Client: The target is an HTH arsR-type domain-containing protein from Bacilli.

Target sequence: MTTPALHQIKTEFDSVQPFLLAVGDEKRQAIIIALLHDTSGHGLRVGDLTATTRLSRPAVSHHLKLLKEAGIVAIRAEGTKNYYVLANIQPALQNLRSLADDMLTFLSTKENAQ

Starting minibinder: SEELLEEYMKFAEEAREAVKKAGNPKLEQFFKSLKFLGVLFYNVGDEDLLEPLIKVQKKLKKLLEKEIAEAEANN

A model of the two together, with the target as the first chain:
Amino acid sequence: MTTPALHQIKTEFDSVQPFLLAVGDEKRQAIIIALLHDTSGHGLRVGDLTATTRLSRPAVSHHLKLLKEAGIVAIRAEGTKNYYVLANIQPALQNLRSLADDMLTFLSTKENAQ
Amino acid sequence: SEELLEEYMKFAEEAREAVKKAGNPKLEQFFKSLKFLGVLFYNVGDEDLLEPLIKVQKKLKKLLEKEIAEAEANN
Repeated sequence: MTTPALHQIKTEFDSVQPFLLAVGDEKRQAIIIALLHDTSGHGLRVGDLTATTRLSRPAVSHHLKLLKEAGIVAIRAEGTKNYYVLANIQPALQNLRSLADDMLTFLSTKENAQ
Repeated sequence: SEELLEEYMKFAEEAREAVKKAGNPKLEQFFKSLKFLGVLFYNVGDEDLLEPLIKVQKKLKKLLEKEIAEAEANN
């Protein structure tokens, strides 16, 4: 175990933490699940999400903003209508892969030291 | 596959419980988020992370259980 290895893990954890915090909330999870089940090909509007999640319109709008800032949802504008879709989360997945690999190395080193 | 996702969800919950017993709320929240992420990874067709994360979950659980057992034996 070395200080550089722990520093790298901390750096990687800090890079994924906004994504993890965004998906850790039950209300945001309900929105993500609704978007996963959307079969329309356009995404969902705030009104569709309020009906599906039973959250208020201000609550849905607030959570969508947080999900958008975390890179989990994107907006598809069609005229005056905003549709929300799942974003491409590959950058977040790549960061999580790096963290997982480095944690595996670290945990394997701890396991062998005993 | 559905079997791989079921295995992931099982070990995510087991790791979360071991971390909770160890008294680390930040790490517990991490594994709660990881549990939900399995659903997301499976549905977007990117299952490459499931196996490495299962290994993390198993190794961390094993390490924490060993540390708790050692602390109890010394006390």

Consultant: All structures and binding effects here are computed predictions, not laboratory measurements.

Client: True or false: N43->H would cost the binder some binding.

Consultant: False; predicted binding is retained. Histidine rests against target L36 just as asparagine does. Only improvements are carried forward, so the parent sequence stays.

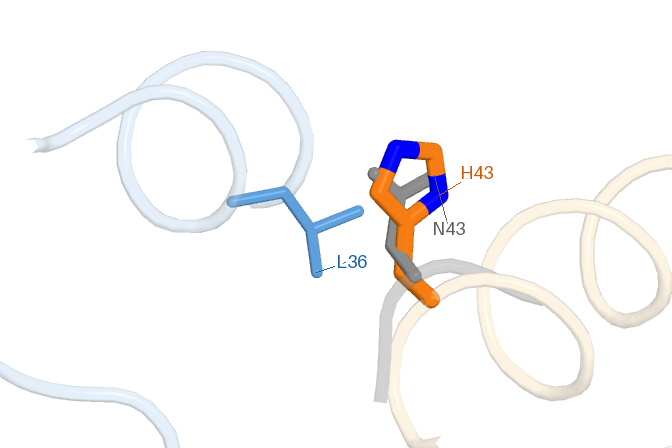
N43->H beside target L36, with the old side chain gray, the new one orange and target residues blue. These views use one predicted model apiece and draw its polar contacts as dashes; the text goes by what most predictions agree on, which may be fewer bonds.

Client: Does F41->Y enhance affinity over the parent sequence?

Consultant: No, predicted affinity is diminished. F41, in the binder's second helix, lies against target L93 and L96. The tyrosine variant has no reliable modelled placement, but its hydroxyl may suit those greasy leucines poorly.

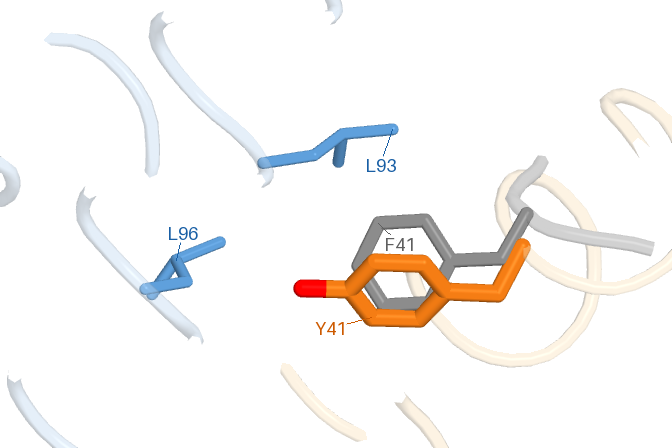
F41->Y with target L93 and L96.

Client: Would F30->M + N43->E make a stronger or weaker binder?

Consultant: Neither; the prediction is comparable. Methionine keeps phenylalanine's contacts with target F13 and L20 but loses L99, while glutamate only grazes target L36 and H37. A flexible hydrophobic chain seems a passable substitute for the ring.

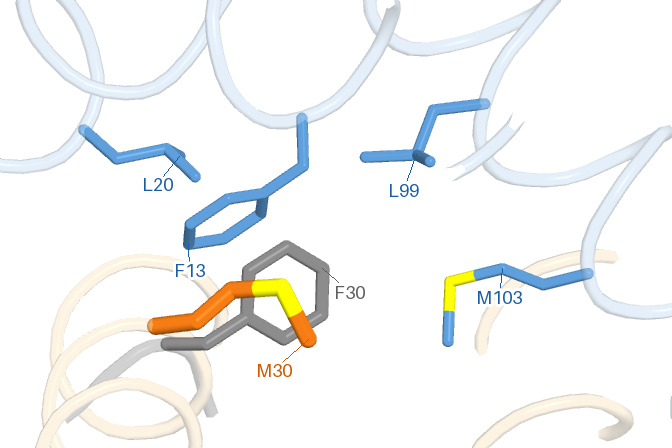
F30->M among target F13, L20, L99 and M103.

Client: True or false: L63->Q would weaken binding.

Consultant: False; binding is predicted to hold. Both side chains lean on target K110 from the binder's third helix, suggesting this spot need not be hydrophobic.

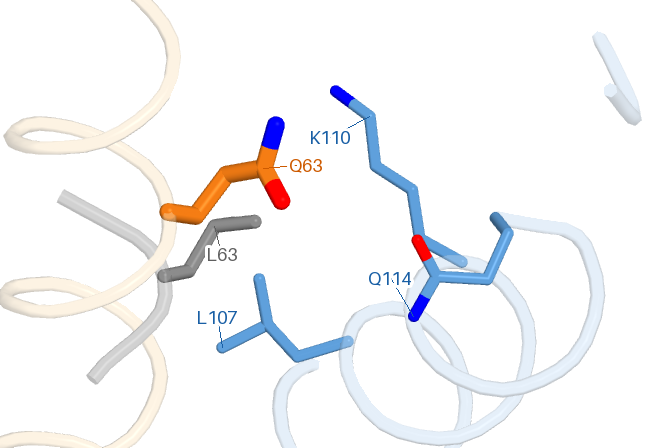
L63->Q near target L107, K110 and Q114.

Client: Does L63->I enhance affinity?

Consultant: No, computed affinity is comparable. Isoleucine keeps target K110 and adds L107, while binder V56 loses target A100, perhaps an even trade.

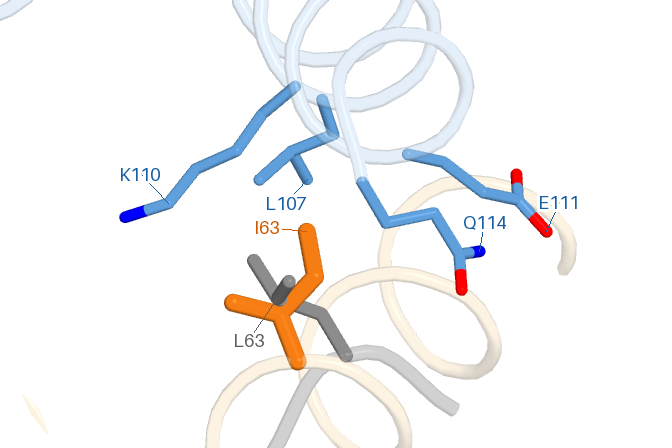
L63->I with target L107, K110, E111 and Q114.

Client: With K59->H, is the binder stronger or weaker?

Consultant: Weaker, in the prediction. Lysine stretches along target L104 and L107 and forms a salt bridge with E111. The variant cannot be placed with confidence; plausibly, the shorter, mostly neutral histidine cannot sustain that charge pairing.

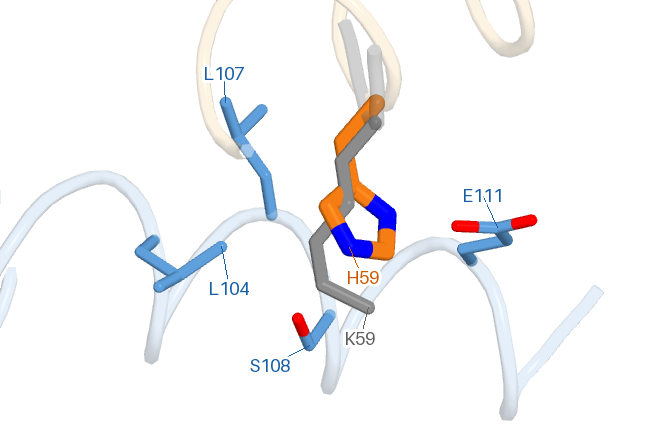
K59->H near target L104, L107, S108 and E111.

Client: True or false: P52->K would cost some binding.

Consultant: False; it brings a large predicted gain. Proline makes no lasting target contact, whereas lysine lies against target A100, D101 and L104 and forms a salt bridge with D101, despite the like charge of R97 nearby. Removing proline may also steady the binder's third helix. This becomes the parent sequence.

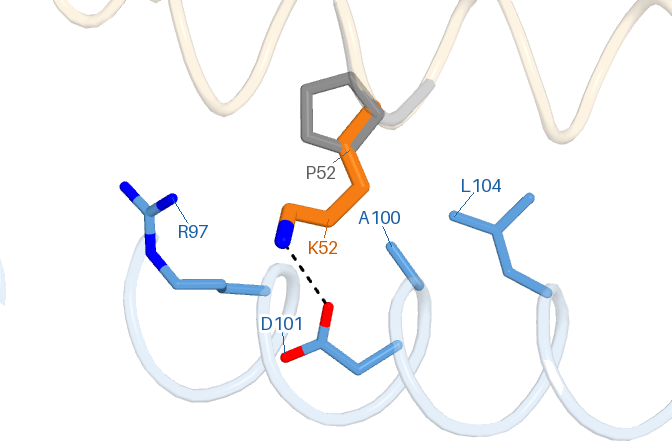
P52->K with target R97, A100, D101 and L104.

Client: Does F41->I + N43->H enhance affinity over that new parent sequence?

Consultant: Yes, predicted affinity is enhanced, and both edits are kept. Isoleucine holds target L93 but releases L96, which binder L53 picks up, and H43 still meets target L36. Binder F30 and L37 gain target V16 and L20, respectively, though contacts with target V23 go. Since N43->H alone is neutral in the first round, the smaller residue at 41 is the likelier cause.

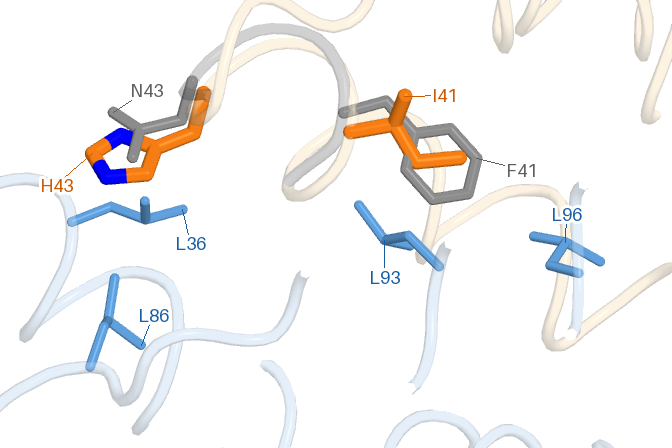
F41->I + N43->H with target L36, L86, L93 and L96.

Client: Would you call K52->I stronger or weaker?

Consultant: Neither; modelled binding is comparable. Isoleucine gives up the salt bridge to target D101 and sits against R97 and A100. The bridge therefore looks dispensable, and lysine's advantage over proline may owe more to helix shape and packing.

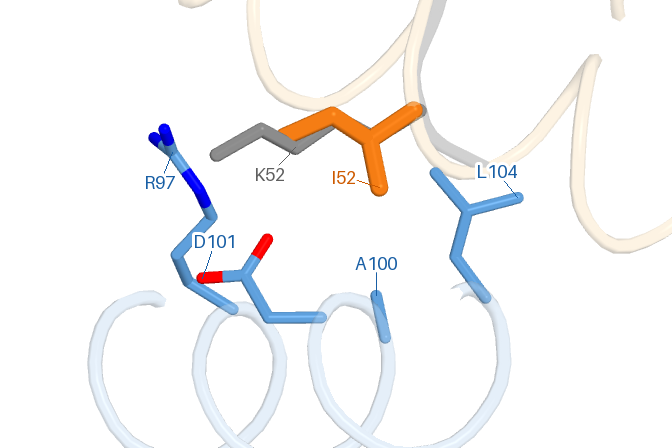
K52->I beside target R97, A100, D101 and L104.

Client: True or false: K52->Y would sacrifice binding.

Consultant: True, and the predicted loss is large. Tyrosine touches target R97, A100, D101 and L104, replacing the salt bridge with a hydrogen bond to D101. Elsewhere, though, binder F30 loses target V16 and L99, and binder L37 loses target L20. The bulky ring may shift the binder out of its seat.

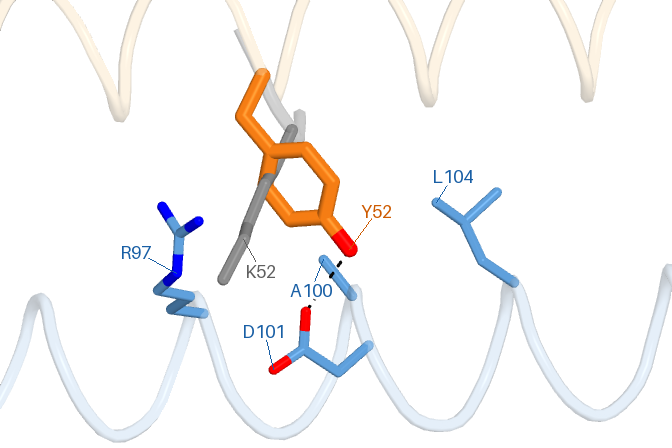
K52->Y among target R97, A100, D101 and L104.

Client: Does I41->E + K66->L improve affinity?

Consultant: No, predicted affinity falls sharply. Where isoleucine presses on target L93, glutamate merely brushes L93 and L96, and leucine drops lysine's faint contact with target Q114. A charge on a hydrophobic patch is a plausible cause, but this round does not separate the edits.

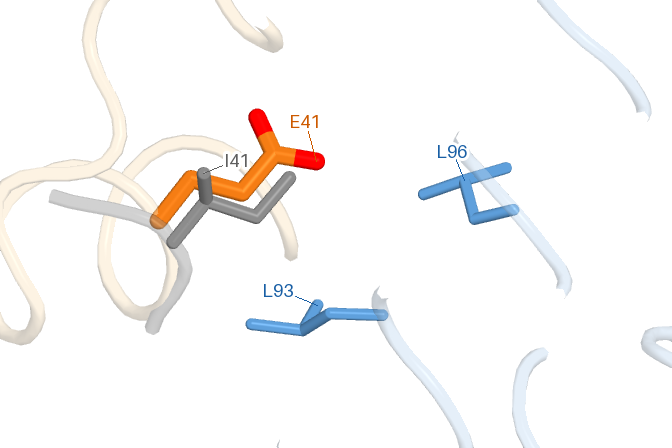
I41->E with target L93 and L96.

Client: Is the F11->V variant stronger or weaker?

Consultant: Neither; expected binding is much the same. Position 11 sits in the binder's first helix, where neither residue makes sustained contact with the target.

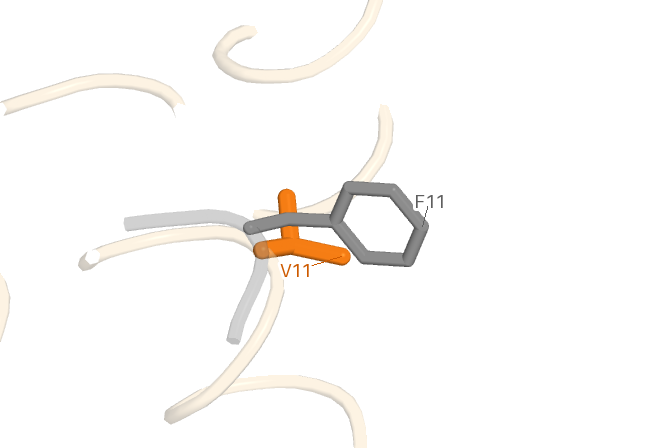
F11->V, with no target residue close enough to draw.

Client: True or false: L53->K + K66->R would cost binding.

Consultant: True, much of the predicted binding is lost. Leucine's contact with target L96 disappears, and lysine finds no steady partner. Arginine, like the lysine it replaces, only skims the target's end. Binder F30 also loses target F13, V16 and L20, and new polar contacts with target G24 and E26 apparently cannot compensate. Charge at 53 may disrupt the hydrophobic face, though either edit could contribute.

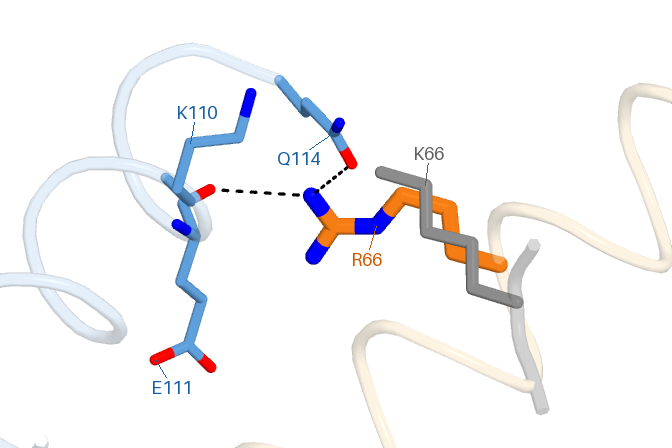
K66->R near target K110, E111 and Q114.

Client: Does S33->K + L49->Q show enhanced affinity?

Consultant: No, computed affinity is diminished. Lysine touches target L20 and G24 but lacks serine's hydrogen bond to the L20 backbone. Glutamine keeps target R97 but loses leucine's contact with L93. Either loss could matter.

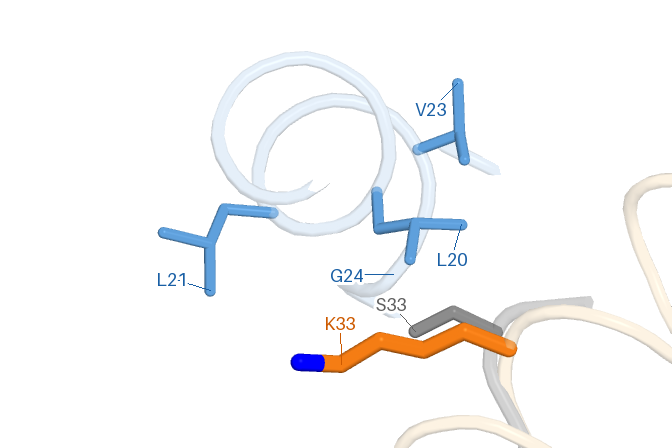
S33->K with target L20, L21, V23 and G24.

Client: Would K59->R strengthen or weaken the binder?

Consultant: Neither, by prediction. Arginine preserves the contacts with target L104 and L107 and the salt bridge to E111, adding a hydrogen bond to S108 without clear benefit. Set beside histidine, this suggests that length and positive charge are what count.

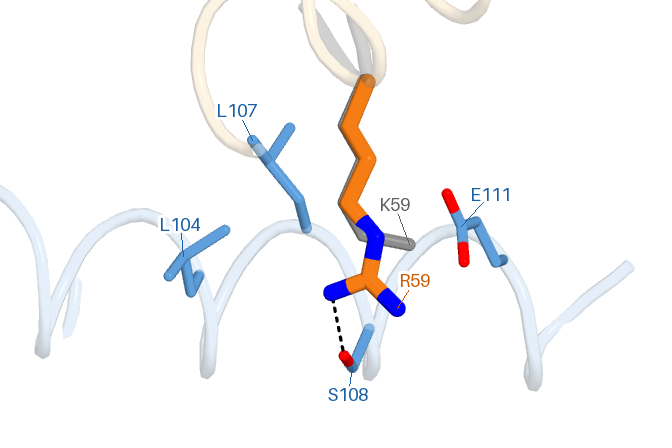
K59->R beside target L104, L107, S108 and E111.

Client: True or false: F30->Y would reduce binding.

Consultant: False; modelled binding is retained. The ring stays on target F13 and L20, exchanging V16 and L99 for Q17 and L21. A hydrogen bond to target Q17 may explain why the hydroxyl is tolerated here.

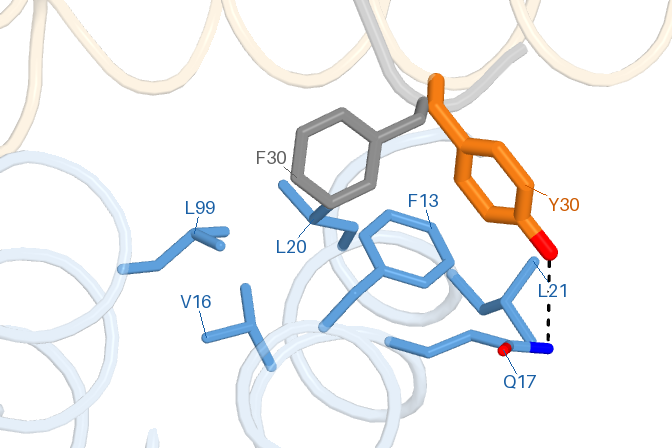
F30->Y among target F13, V16, Q17, L20, L21 and L99.

Client: Does F36->T + K66->I raise affinity?

Consultant: No, it is predicted to fall. Threonine keeps target Q29 and I32, hydrogen-bonds to the former and adds V23, but loses the ring's contact with I33. Isoleucine loses lysine's light touch on target Q114. The missing aromatic bulk may be responsible, although neither edit appears alone.

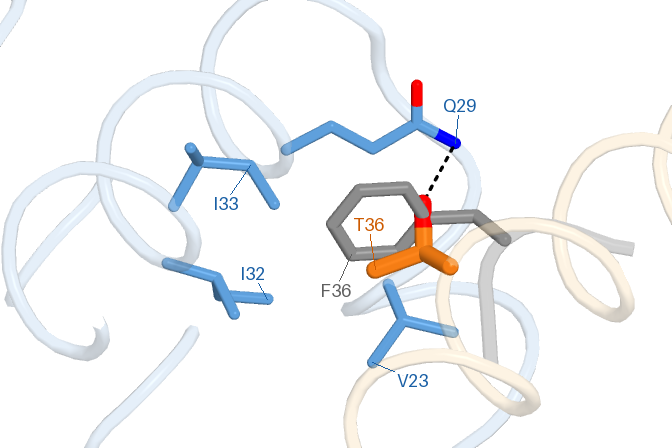
F36->T with target V23, Q29, I32 and I33.

Client: If L37->A were made, would the binder be stronger or weaker?

Consultant: Stronger, in the prediction, so it joins the parent sequence. Alanine keeps target F19 and releases L20. Binder L40 now reaches target F19 while leaving target L36, and binder I41 loses target L93. A smaller side chain may let the second helix settle better, though the contacts alone do not explain the gain.

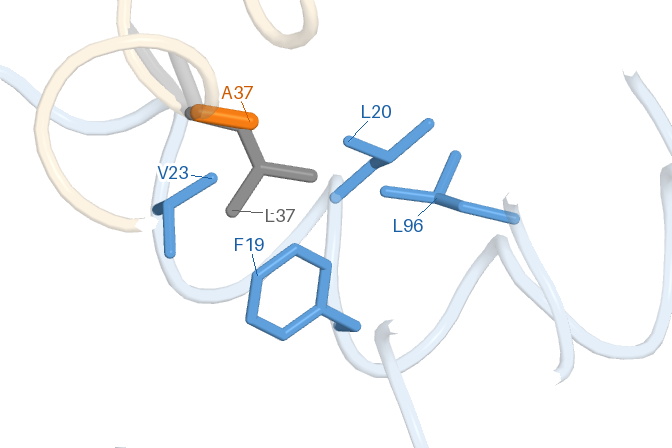
L37->A near target F19, L20, V23 and L96.

Client: Which design is best overall?

Consultant: The one carrying L37->A + F41->I + N43->H + P52->K. It is predicted to bind far better than the start, with a confidently modelled interface.

Its sequence: SEELLEEYMKFAEEAREAVKKAGNPKLEQFFKSLKFAGVLIYHVGDEDLLEKLIKVQKKLKKLLEKEIAEAEANN

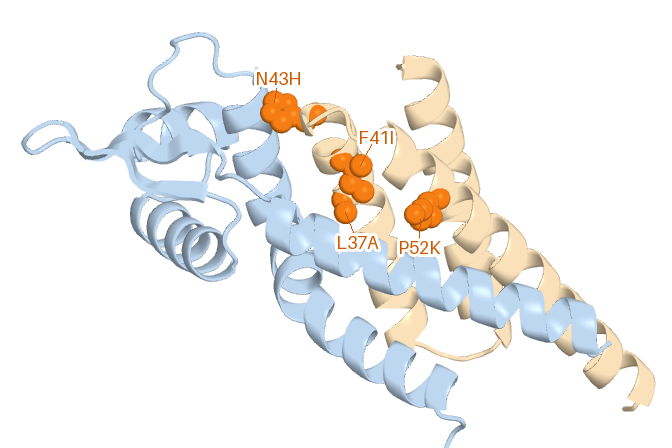
The final complex, with the target pale blue, the binder pale orange and side chains that differ from the start as orange spheres.

Client: What does this target want from a binder?

Consultant: The predictions favor two helices presenting a hydrophobic face edged with charges. On the binder's second helix, they favor an aromatic residue or methionine at 30 against target F13 and L20, alanine over leucine at 37, and probably isoleucine at 41. Binder S33, bonded to the target backbone, and F36, against target I32 and I33, look worth keeping, as do binder L49 and L53, though that evidence comes from paired edits.

On the third helix, they favor lysine or isoleucine at 52, near target A100, and a long, positive side chain at 59 for target E111. Binder positions 11, 43 and 63 tolerate the substitutions tried. The predictions argue against proline or tyrosine at 52, tyrosine at 41, histidine at 59 and, less certainly, glutamate at 41 or lysine at 53.